User: An aspartate sits in the short loop between two strands of the target, a glutaredoxin domain-containing protein from Hanseniaspora. An antibody Fv binds there in the model, spreading onto the neighbouring helices.

Target: MPITYEQAKAEVEQIISSNKLVLFTASWCPDCVYVKEVLTKHDVLDKFFVWELANYEKGSDDFKTYCKVWFEQACGQQNIPLLFTDGVYFGTEHQIRSWEKNDKIEKNINKFFH

Starting Fv: VH: QVQLQQSGPGLVKPSGTLSLTCAVSGADDDVVYLLSWVRQSPGRGLEWIGGINSGGSTNYSPSLKSRVTMSVDQPKNQFSLHLTSVTAADTAVYYCARTEPITAYWGQGTLVTVSS VL: DIQLTQSPSSLSVSVGDRVTITCRASQAIYNFLAWYQQKPGKAPKLLLYAASRLASGVPSRFSGSGSGTDFTLTISSLQPEDFATYYCQHYRLPIFFGGGTKVEIK

Predicted starting complex, target first:
């Protein structure tokens, strides 16, 4: 049976509600690789649930399309990587590049844990 | 320290446009946030009017969206509310708010009265 | 549209009492629920987000529970500064607030 938008939305919302930190990625995406490398460098990647778009077994072209629609509505953009804390969108690779440049990676990630 | 300073007229004539501005100071500009307007009246409690996220996308309350626009003036660190065709039902205290992933900041509120 | 129904609409309580306030959503909202405290003449103040996580600087006597449609704010031992109105909020866009619960001195 084809997946619906509401089913794709529920999958994404379940993931971001169940995990403190979520990183939506695809392993081949250069910006996603950059973010993973920076987070690894600072020993914080293991704090993230890393969601891999290419490994989604319910995935069809419809699921990928619906996730992009949801990302645009929730984040104001549809391109990965997307980062969430407690269900709240907090950044893309743009924030990670800025934080790395300004030496704020550990400081800003640790704020989410109080 | 993040501070939100509200300005705008407290009296608006029926059928006119309610216009308010919120100046944000002390905020970190490399974090994601939502800038919102929220109003409060005795009959309806707290009501979210709409917001603009840090990426520039707007979202408006379904009940108000036909009458609402919001904008950001990035150089001035200001964001504005325009609510058109007001009636007495729009009389309320209006708040601006900035929500970041784990914290929220609010202005002090502006009472706006819709009256002849 | 999400409707949030708070119960009770008001409470008369004494310092030291355990206070429980409920919020029911018209459809499942997972844990995308915040609680705000508002005192007369002041802006709302964030207490909890993600249903159960304390905002910075909020005393540990405040706690939250629930997921899906049924949520609870608990004050374990009410203090004099806790007399206020409490609002639940669904914070996925568009945002909706509950009708509020006024906690007053008995």
């Amino acid at each position: 049976m084809p997946i619906t938008y509401e089913q794709a939305k529920a999958e994404v919302e379940q993931i971001i509600s169940s995990n403190k930190l979520v990183l939506f990625t695809a392993s081949w995406c250069p910006d996603c690789v950059y973010v993973k490398e920076v987070l690894t460098k600072h020993d914080v990647l293991d704090k993230f649930f890393v969601w891999e778009l290419a490994n989604y077994e319910k995935g069809s072209d419809d699921f990928k399309t619906y996730c992009k629609v949801w990302f645009e509505q929730a984040c104001g953009q549809q391109n990965i990587p997307l980062l969430f804390t407690d269900g709240v969108y907090f950044g893309t690779e743009h924030q990670i590049r800025s934080w790395e440049k300004n030496d704020k990676i550990e400081k800003n990630i640790n704020k989410f844990f109080h | 320290q993040v501070q939100l300073q509200q300005s705008g007229p407290g009296l608006v004539k029926p059928s006119g446009t309610l216009s308010l501005t919120c100046a944000v100071s002390g905020a970190d500009d490399d974090v994601v946030y939502l800038l919102s307007w929220v109003r409060q009246s005795p009959g309806r409690g707290l009501e979210w009017i709409g917001g603009i996220n840090s990426g520039g996308s707007t979202n408006y309350s379904p009940s108000l969206k036909s009458r609402v626009t919001m904008s950001v003036d990035q150089p001035k660190n200001q964001f504005s509310l325009h609510l058109t065709s007001v009636t007495a039902a729009d009389t309320a205290v209006y708040y601006c708010a900035r929500t970041e992933p784990i914290t929220a900041y609010w202005g002090q509120g502006t009472l706006v009265t819709v009256s002849s | 549209d999400i409707q949030l129904t708070q119960s009770p609409s008001s409470l008369s309580v004494s310092v030291g009492d355990r206070v429980t306030i409920t919020c029911r959503a018209s459809q499942a909202i997972y844990n995308f629920l915040a609680w705000y405290q508002q005192k007369p003449g002041k802006a709302p103040k964030l207490l909890l987000y993600a249903a159960s996580r304390l905002a910075s600087g909020v005393p540990s006597r405040f706690s939250g529970s629930g997921s899906g449609t049924d949520f609870t704010l608990t004050i374990s031992s009410l203090q004099p500064e806790d007399f206020a109105t409490y609002y639940c909020q669904h914070y996925r866009l568009p945002i909706f607030f509950g009708g509020g619960t006024k906690v007053e001195i008995k």

How does it sit?

Model: The light chain covers that aspartate, D86, and the helix around E13 and S17. The heavy chain reaches across V88, Y89 and F90 to W99 and K104. H: and L: mark heavy and light chain residues, numbered sequentially along each chain; unprefixed residues are the target's. All structures and outcomes here are computed predictions, untested by experiment. Each mutant is compared with the parent, the best design so far.

User: Does L:Y49A leave affinity intact?

Model: No, predicted affinity drops sharply. The framework tyrosine packs against D86, and with alanine the model cannot place the antibody reliably. The ring probably provides support that a methyl group cannot.

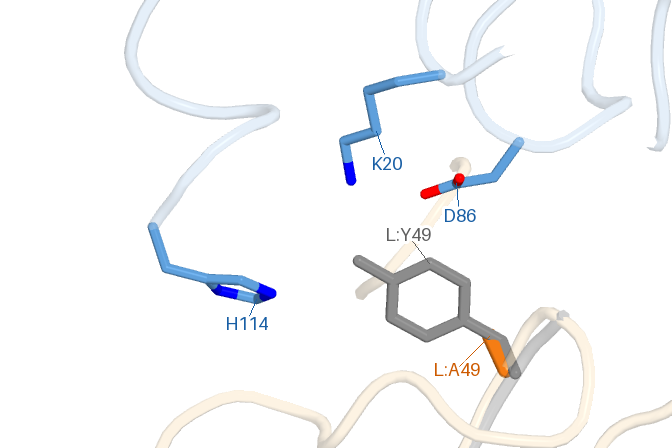
L:Y49A laid onto the parent's pose near K20, D86 and H114, with the old side chain gray, the new one orange and target residues blue. In every panel, a dashed line is a polar contact in that particular model; the text follows the consensus of the predictions, so the two can differ.

User: Summarise the binding consequence of L:R53K with L:H90Y.

Model: Enhanced predicted binding, so this mutant becomes the parent. In CDR-L2, lysine gives up the arginine's packing and salt bridge with D86 and stays near the like-charged K20. L:90, in CDR-L3, makes no lasting target contact with either side chain. These contacts don't explain the gain, and neither edit can be credited alone.

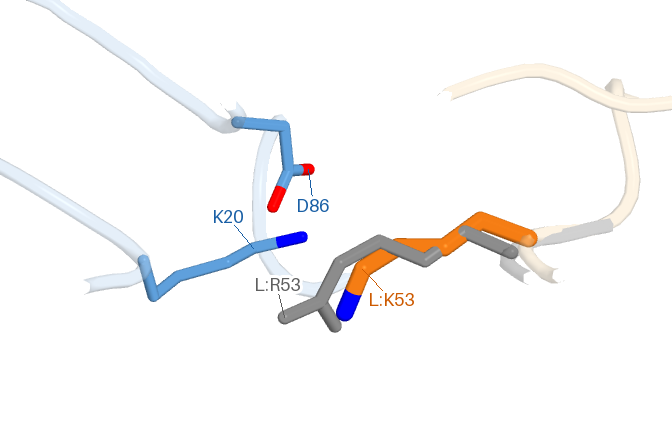
L:R53K beside K20 and D86.

User: Explain briefly how H:D30Q changes binding.

Model: It erodes predicted binding. This CDR-H1 aspartate hydrogen-bonds to S98 and W99, packs on W99 and forms a salt bridge with K104. Neutral glutamine keeps the first contacts and adds a backbone hydrogen bond to Q95, but loses the salt bridge. The negative charge seems to matter.

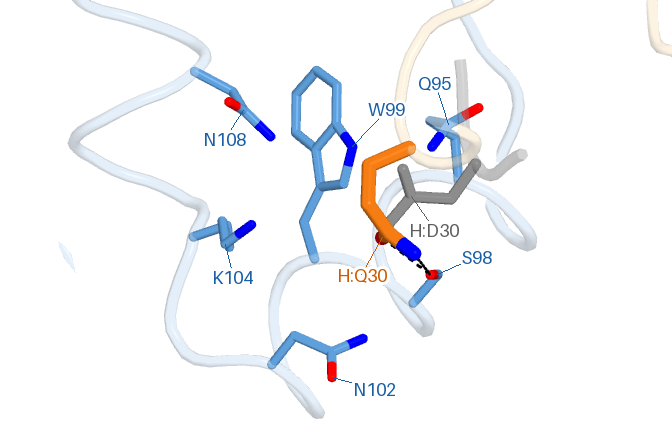
H:D30Q among Q95, S98, W99, N102 and K104.

User: What's the verdict on H:N53T?

Model: Neutral, with predicted binding about unchanged, so the parent stays. The CDR-H2 asparagine only grazes C75 and G76, and threonine makes no consistent contact. There is apparently little to lose here.

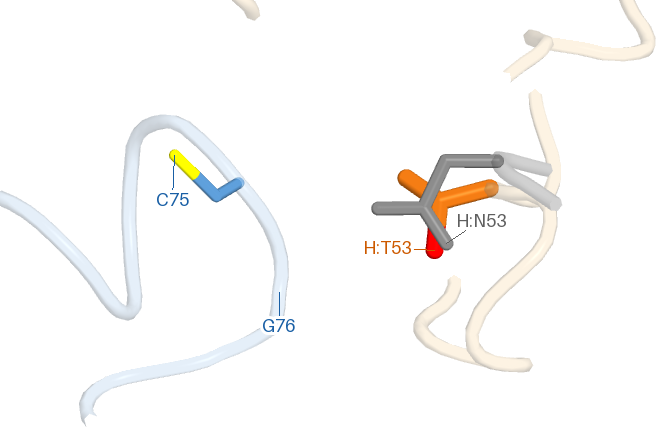
H:N53T near C75 and G76.

User: Is L:A50N predicted to strengthen or weaken binding?

Model: Neither; it stays about the same, and the edit is not kept. Asparagine preserves this CDR-L2 position's packing on D86 and adds a hydrogen bond to it. Elsewhere, L:R92 gains a salt bridge with E13, while heavy chain packing shifts toward T85 and D86 and is lost at Y89, F90 and W99. The gains and losses may cancel.

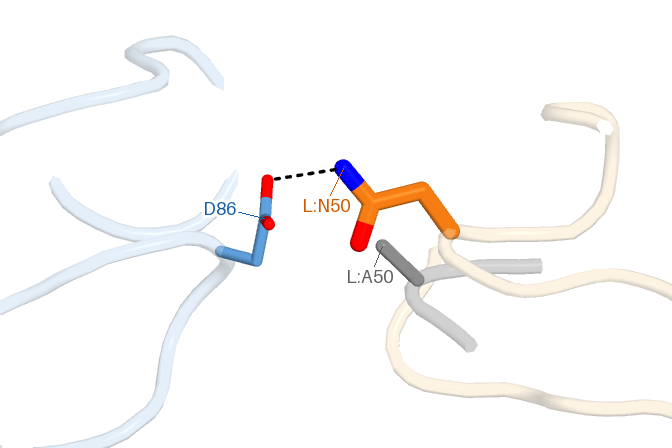
L:A50N beside D86.

User: With H:D30G and L:R92V, would the complex be more or less stable?

Model: Far less stable in the prediction, with no dependable pose. Glycine removes the carboxylate that pairs with K104. Valine replaces a CDR-L3 arginine that packs on W70 and hydrogen-bonds to the G87 backbone, and its short, nonpolar side chain can form no such bond. Either loss could contribute.

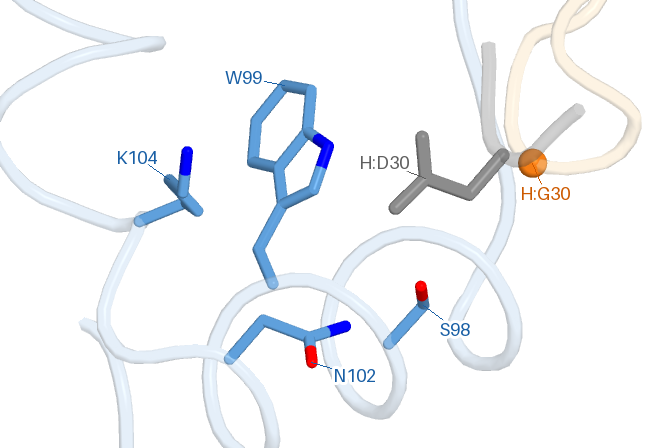
H:D30G near S98, W99, N102 and K104.

User: Does affinity hold up with L:A50I?

Model: No, predicted affinity drops. Isoleucine packs on D86 just as alanine does, so the contacts offer no clear cause. Since asparagine is tolerated, a branched, greasy side chain may simply be a poor neighbour for the carboxylate.

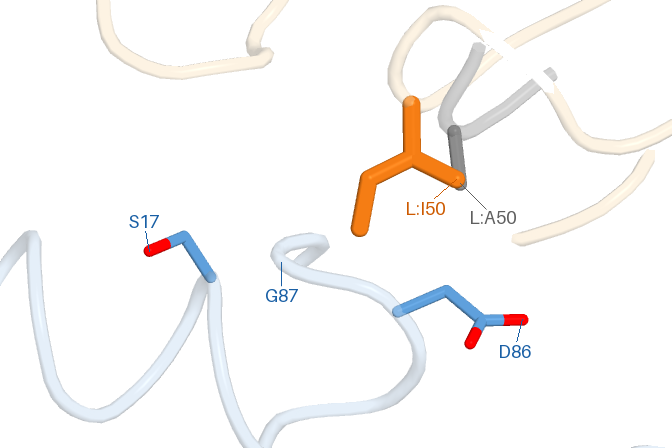
L:A50I near S17, D86 and G87.

User: Sum up the effect of H:D30Q plus L:Y30F.

Model: Reduced predicted binding. H:Q30 keeps only a backbone hydrogen bond to W99. In CDR-L1, phenylalanine still lies against E13, Q14 and S17, and packs on A10, but lacks the hydroxyl that bonds to the A10 backbone. Some packing on D86, V88 and F112 also goes. H:D30Q is unfavourable by itself, so the hydroxyl's value remains unclear.

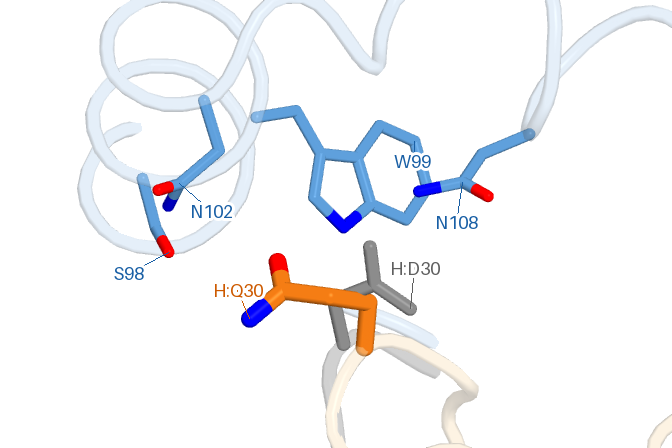
H:D30Q near S98, W99, N102 and N108, with the parent laid onto the mutant's pose.

User: How does L:Y30D with L:Y49M change binding?

Model: It severely erodes predicted binding, and no convincing pose emerges. Two rings go at once, one from the helix and one from D86. Aspartate would also bring negative charge toward E13, while flexible methionine lacks tyrosine's flat face. Their effects can't be separated.

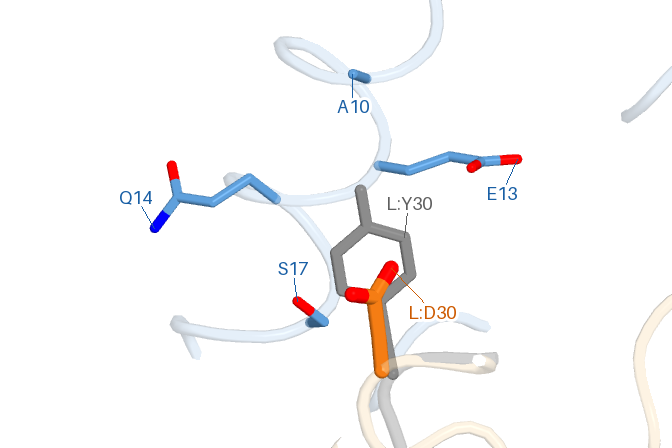
L:Y30D near A10, E13, Q14 and S17.

User: And the verdict on H:D30G with L:Y30A?

Model: Unfavourable, with much weaker predicted binding. H:G30 retains just the backbone bond to W99, and L:A30 merely brushes E13. L:F32 exchanges S17 for W70, and L:Y49 gains a hydrogen bond to D86. That seems too little to offset losing both a salt bridge and broad packing on the helix.

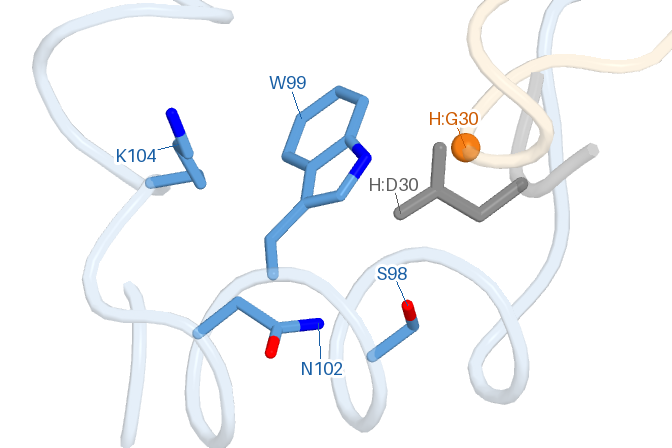
H:D30G with S98, W99, N102 and K104.

User: Should L:R92W strengthen or weaken binding?

Model: It is predicted to weaken it greatly, leaving the binding mode uncertain. Arginine combines a slender chain that rests on W70 with a polar tip that reaches the G87 backbone. A rigid, bulky indole probably cannot do both jobs.

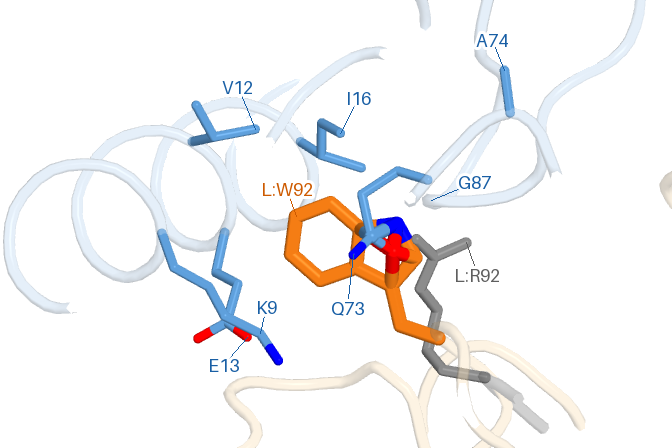
L:R92W near E13, I16, Q73, A74 and G87.

User: If H:V32T went in, would the complex be more or less stable?

Model: More stable, as modelled, and this is the new parent. The CDR-H1 valine packs on Y89, F90 and Q95. Threonine has nearly the same shape and keeps the Y89 and F90 packing, while its hydroxyl bonds to the F90 backbone. Satisfying that strand's polar edge plausibly explains the gain. H:D30 also picks up hydrogen bonds to Q95, though some contacts lapse, including that of L:R92 with G87.

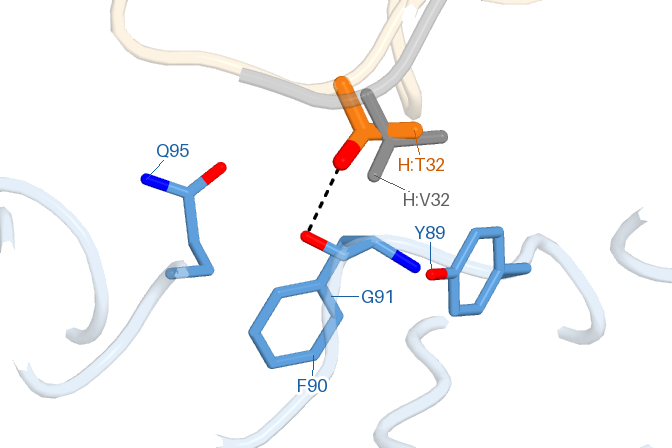
H:V32T beside Y89, F90, G91 and Q95.

User: Is affinity intact after H:N59R?

Model: Predicted affinity actually increases a great deal, making this mutant the parent. The CDR-H2 asparagine hardly reaches Q73, whereas the longer arginine hydrogen-bonds to its backbone near the end of a helix. H:S57 now packs on G76, H:T32 bonds to Q95 and H:P101 regains F90, although some packing on D86 and F112 goes. The extra reach may anchor this edge of the interface.

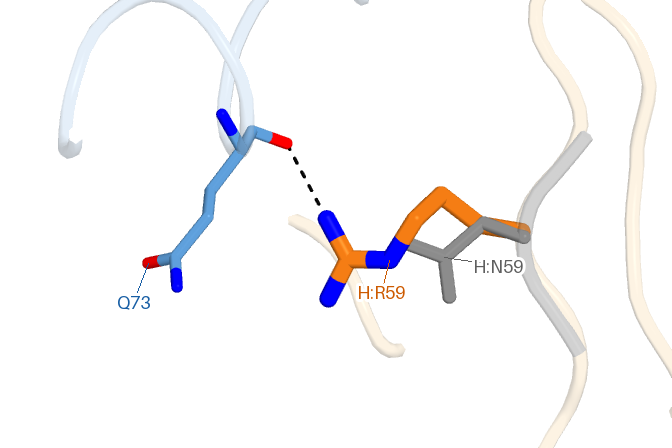
H:N59R beside Q73.

User: Summarise what L:F32L does to binding.

Model: Greatly reduced predicted binding. The CDR-L1 phenylalanine spans I16, S17 and G87, linking the helix to the loop. Leucine touches only G87, and L:Y49 loses a hydrogen bond to H114. Being hydrophobic is apparently not enough without the ring's breadth.

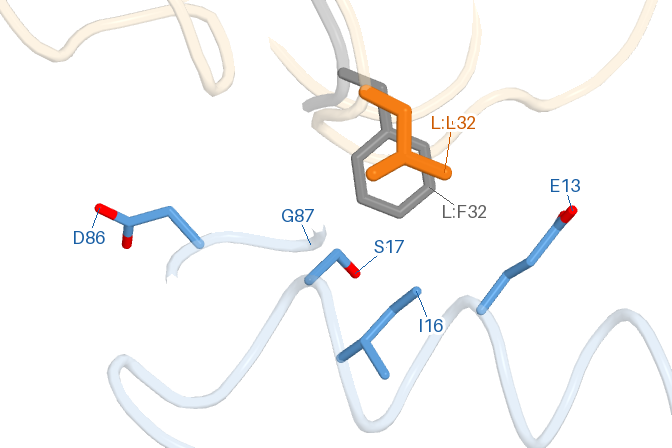
L:F32L among E13, I16, S17, D86 and G87.

User: Explain briefly what H:I102M does.

Model: It sharply erodes predicted binding. The CDR-H3 isoleucine packs on V88, but methionine lies against H114 instead. H:D28 swaps its salt bridge from K104 to K111, and H:D30 loses its bonds to Q95. This suggests the compact, branched side chain helps hold the heavy chain in register.

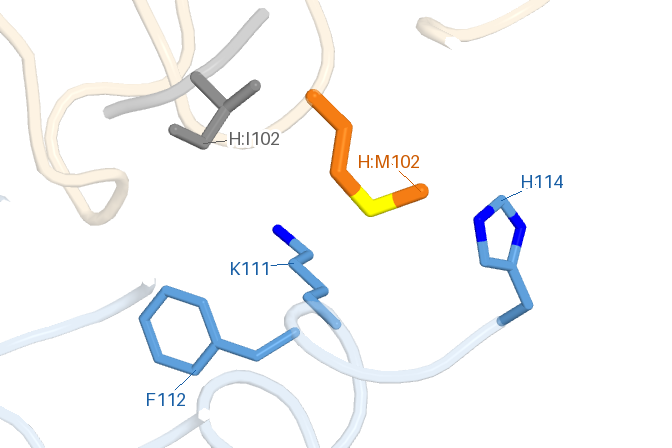
H:I102M near K111, F112 and H114, with the parent laid onto the mutant's pose.

User: Which design comes out best?

Model: The one carrying L:R53K, L:H90Y, H:V32T and H:N59R. Its predicted binding is far better than the starting Fv's, and its interface is modelled with confidence.

Final Fv: VH: QVQLQQSGPGLVKPSGTLSLTCAVSGADDDVTYLLSWVRQSPGRGLEWIGGINSGGSTRYSPSLKSRVTMSVDQPKNQFSLHLTSVTAADTAVYYCARTEPITAYWGQGTLVTVSS VL: DIQLTQSPSSLSVSVGDRVTITCRASQAIYNFLAWYQQKPGKAPKLLLYAASKLASGVPSRFSGSGSGTDFTLTISSLQPEDFATYYCQYYRLPIFFGGGTKVEIK

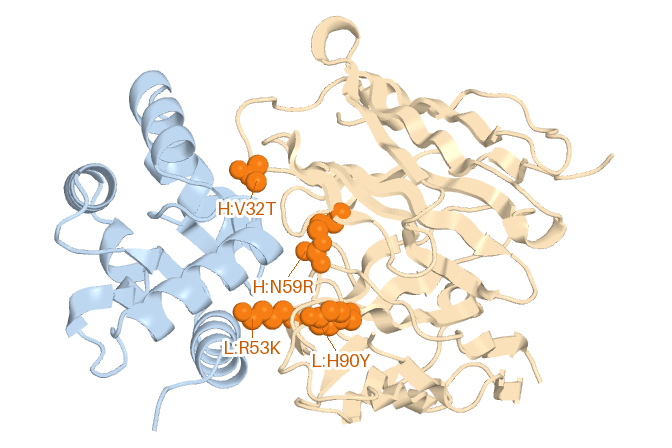
The whole final complex, with the target pale blue, the binder pale orange and side chains that differ from the start as orange spheres.

User: So what does this target want from a binder?

Model: The predictions favor aromatic cover around the D86 loop and the adjacent helix: L:Y49 on D86, L:F32 between I16 and G87, and probably L:Y30, though it is only ever changed alongside another position. They favor a compact hydrophobe at H:102 against V88 and an acid at H:30 facing K104.

They also favor side chains that reach the target's backbone: threonine at H:32 for F90, and arginines at H:59 for Q73 and L:92 for G87. L:K53 and L:Y90 are supported only as a pair. Threonine is tolerated at H:53, as is asparagine at L:50.

Avoid shrinking the rings at L:32 and L:49, neutralising H:30, or placing isoleucine at L:50, tryptophan at L:92 or methionine at H:102.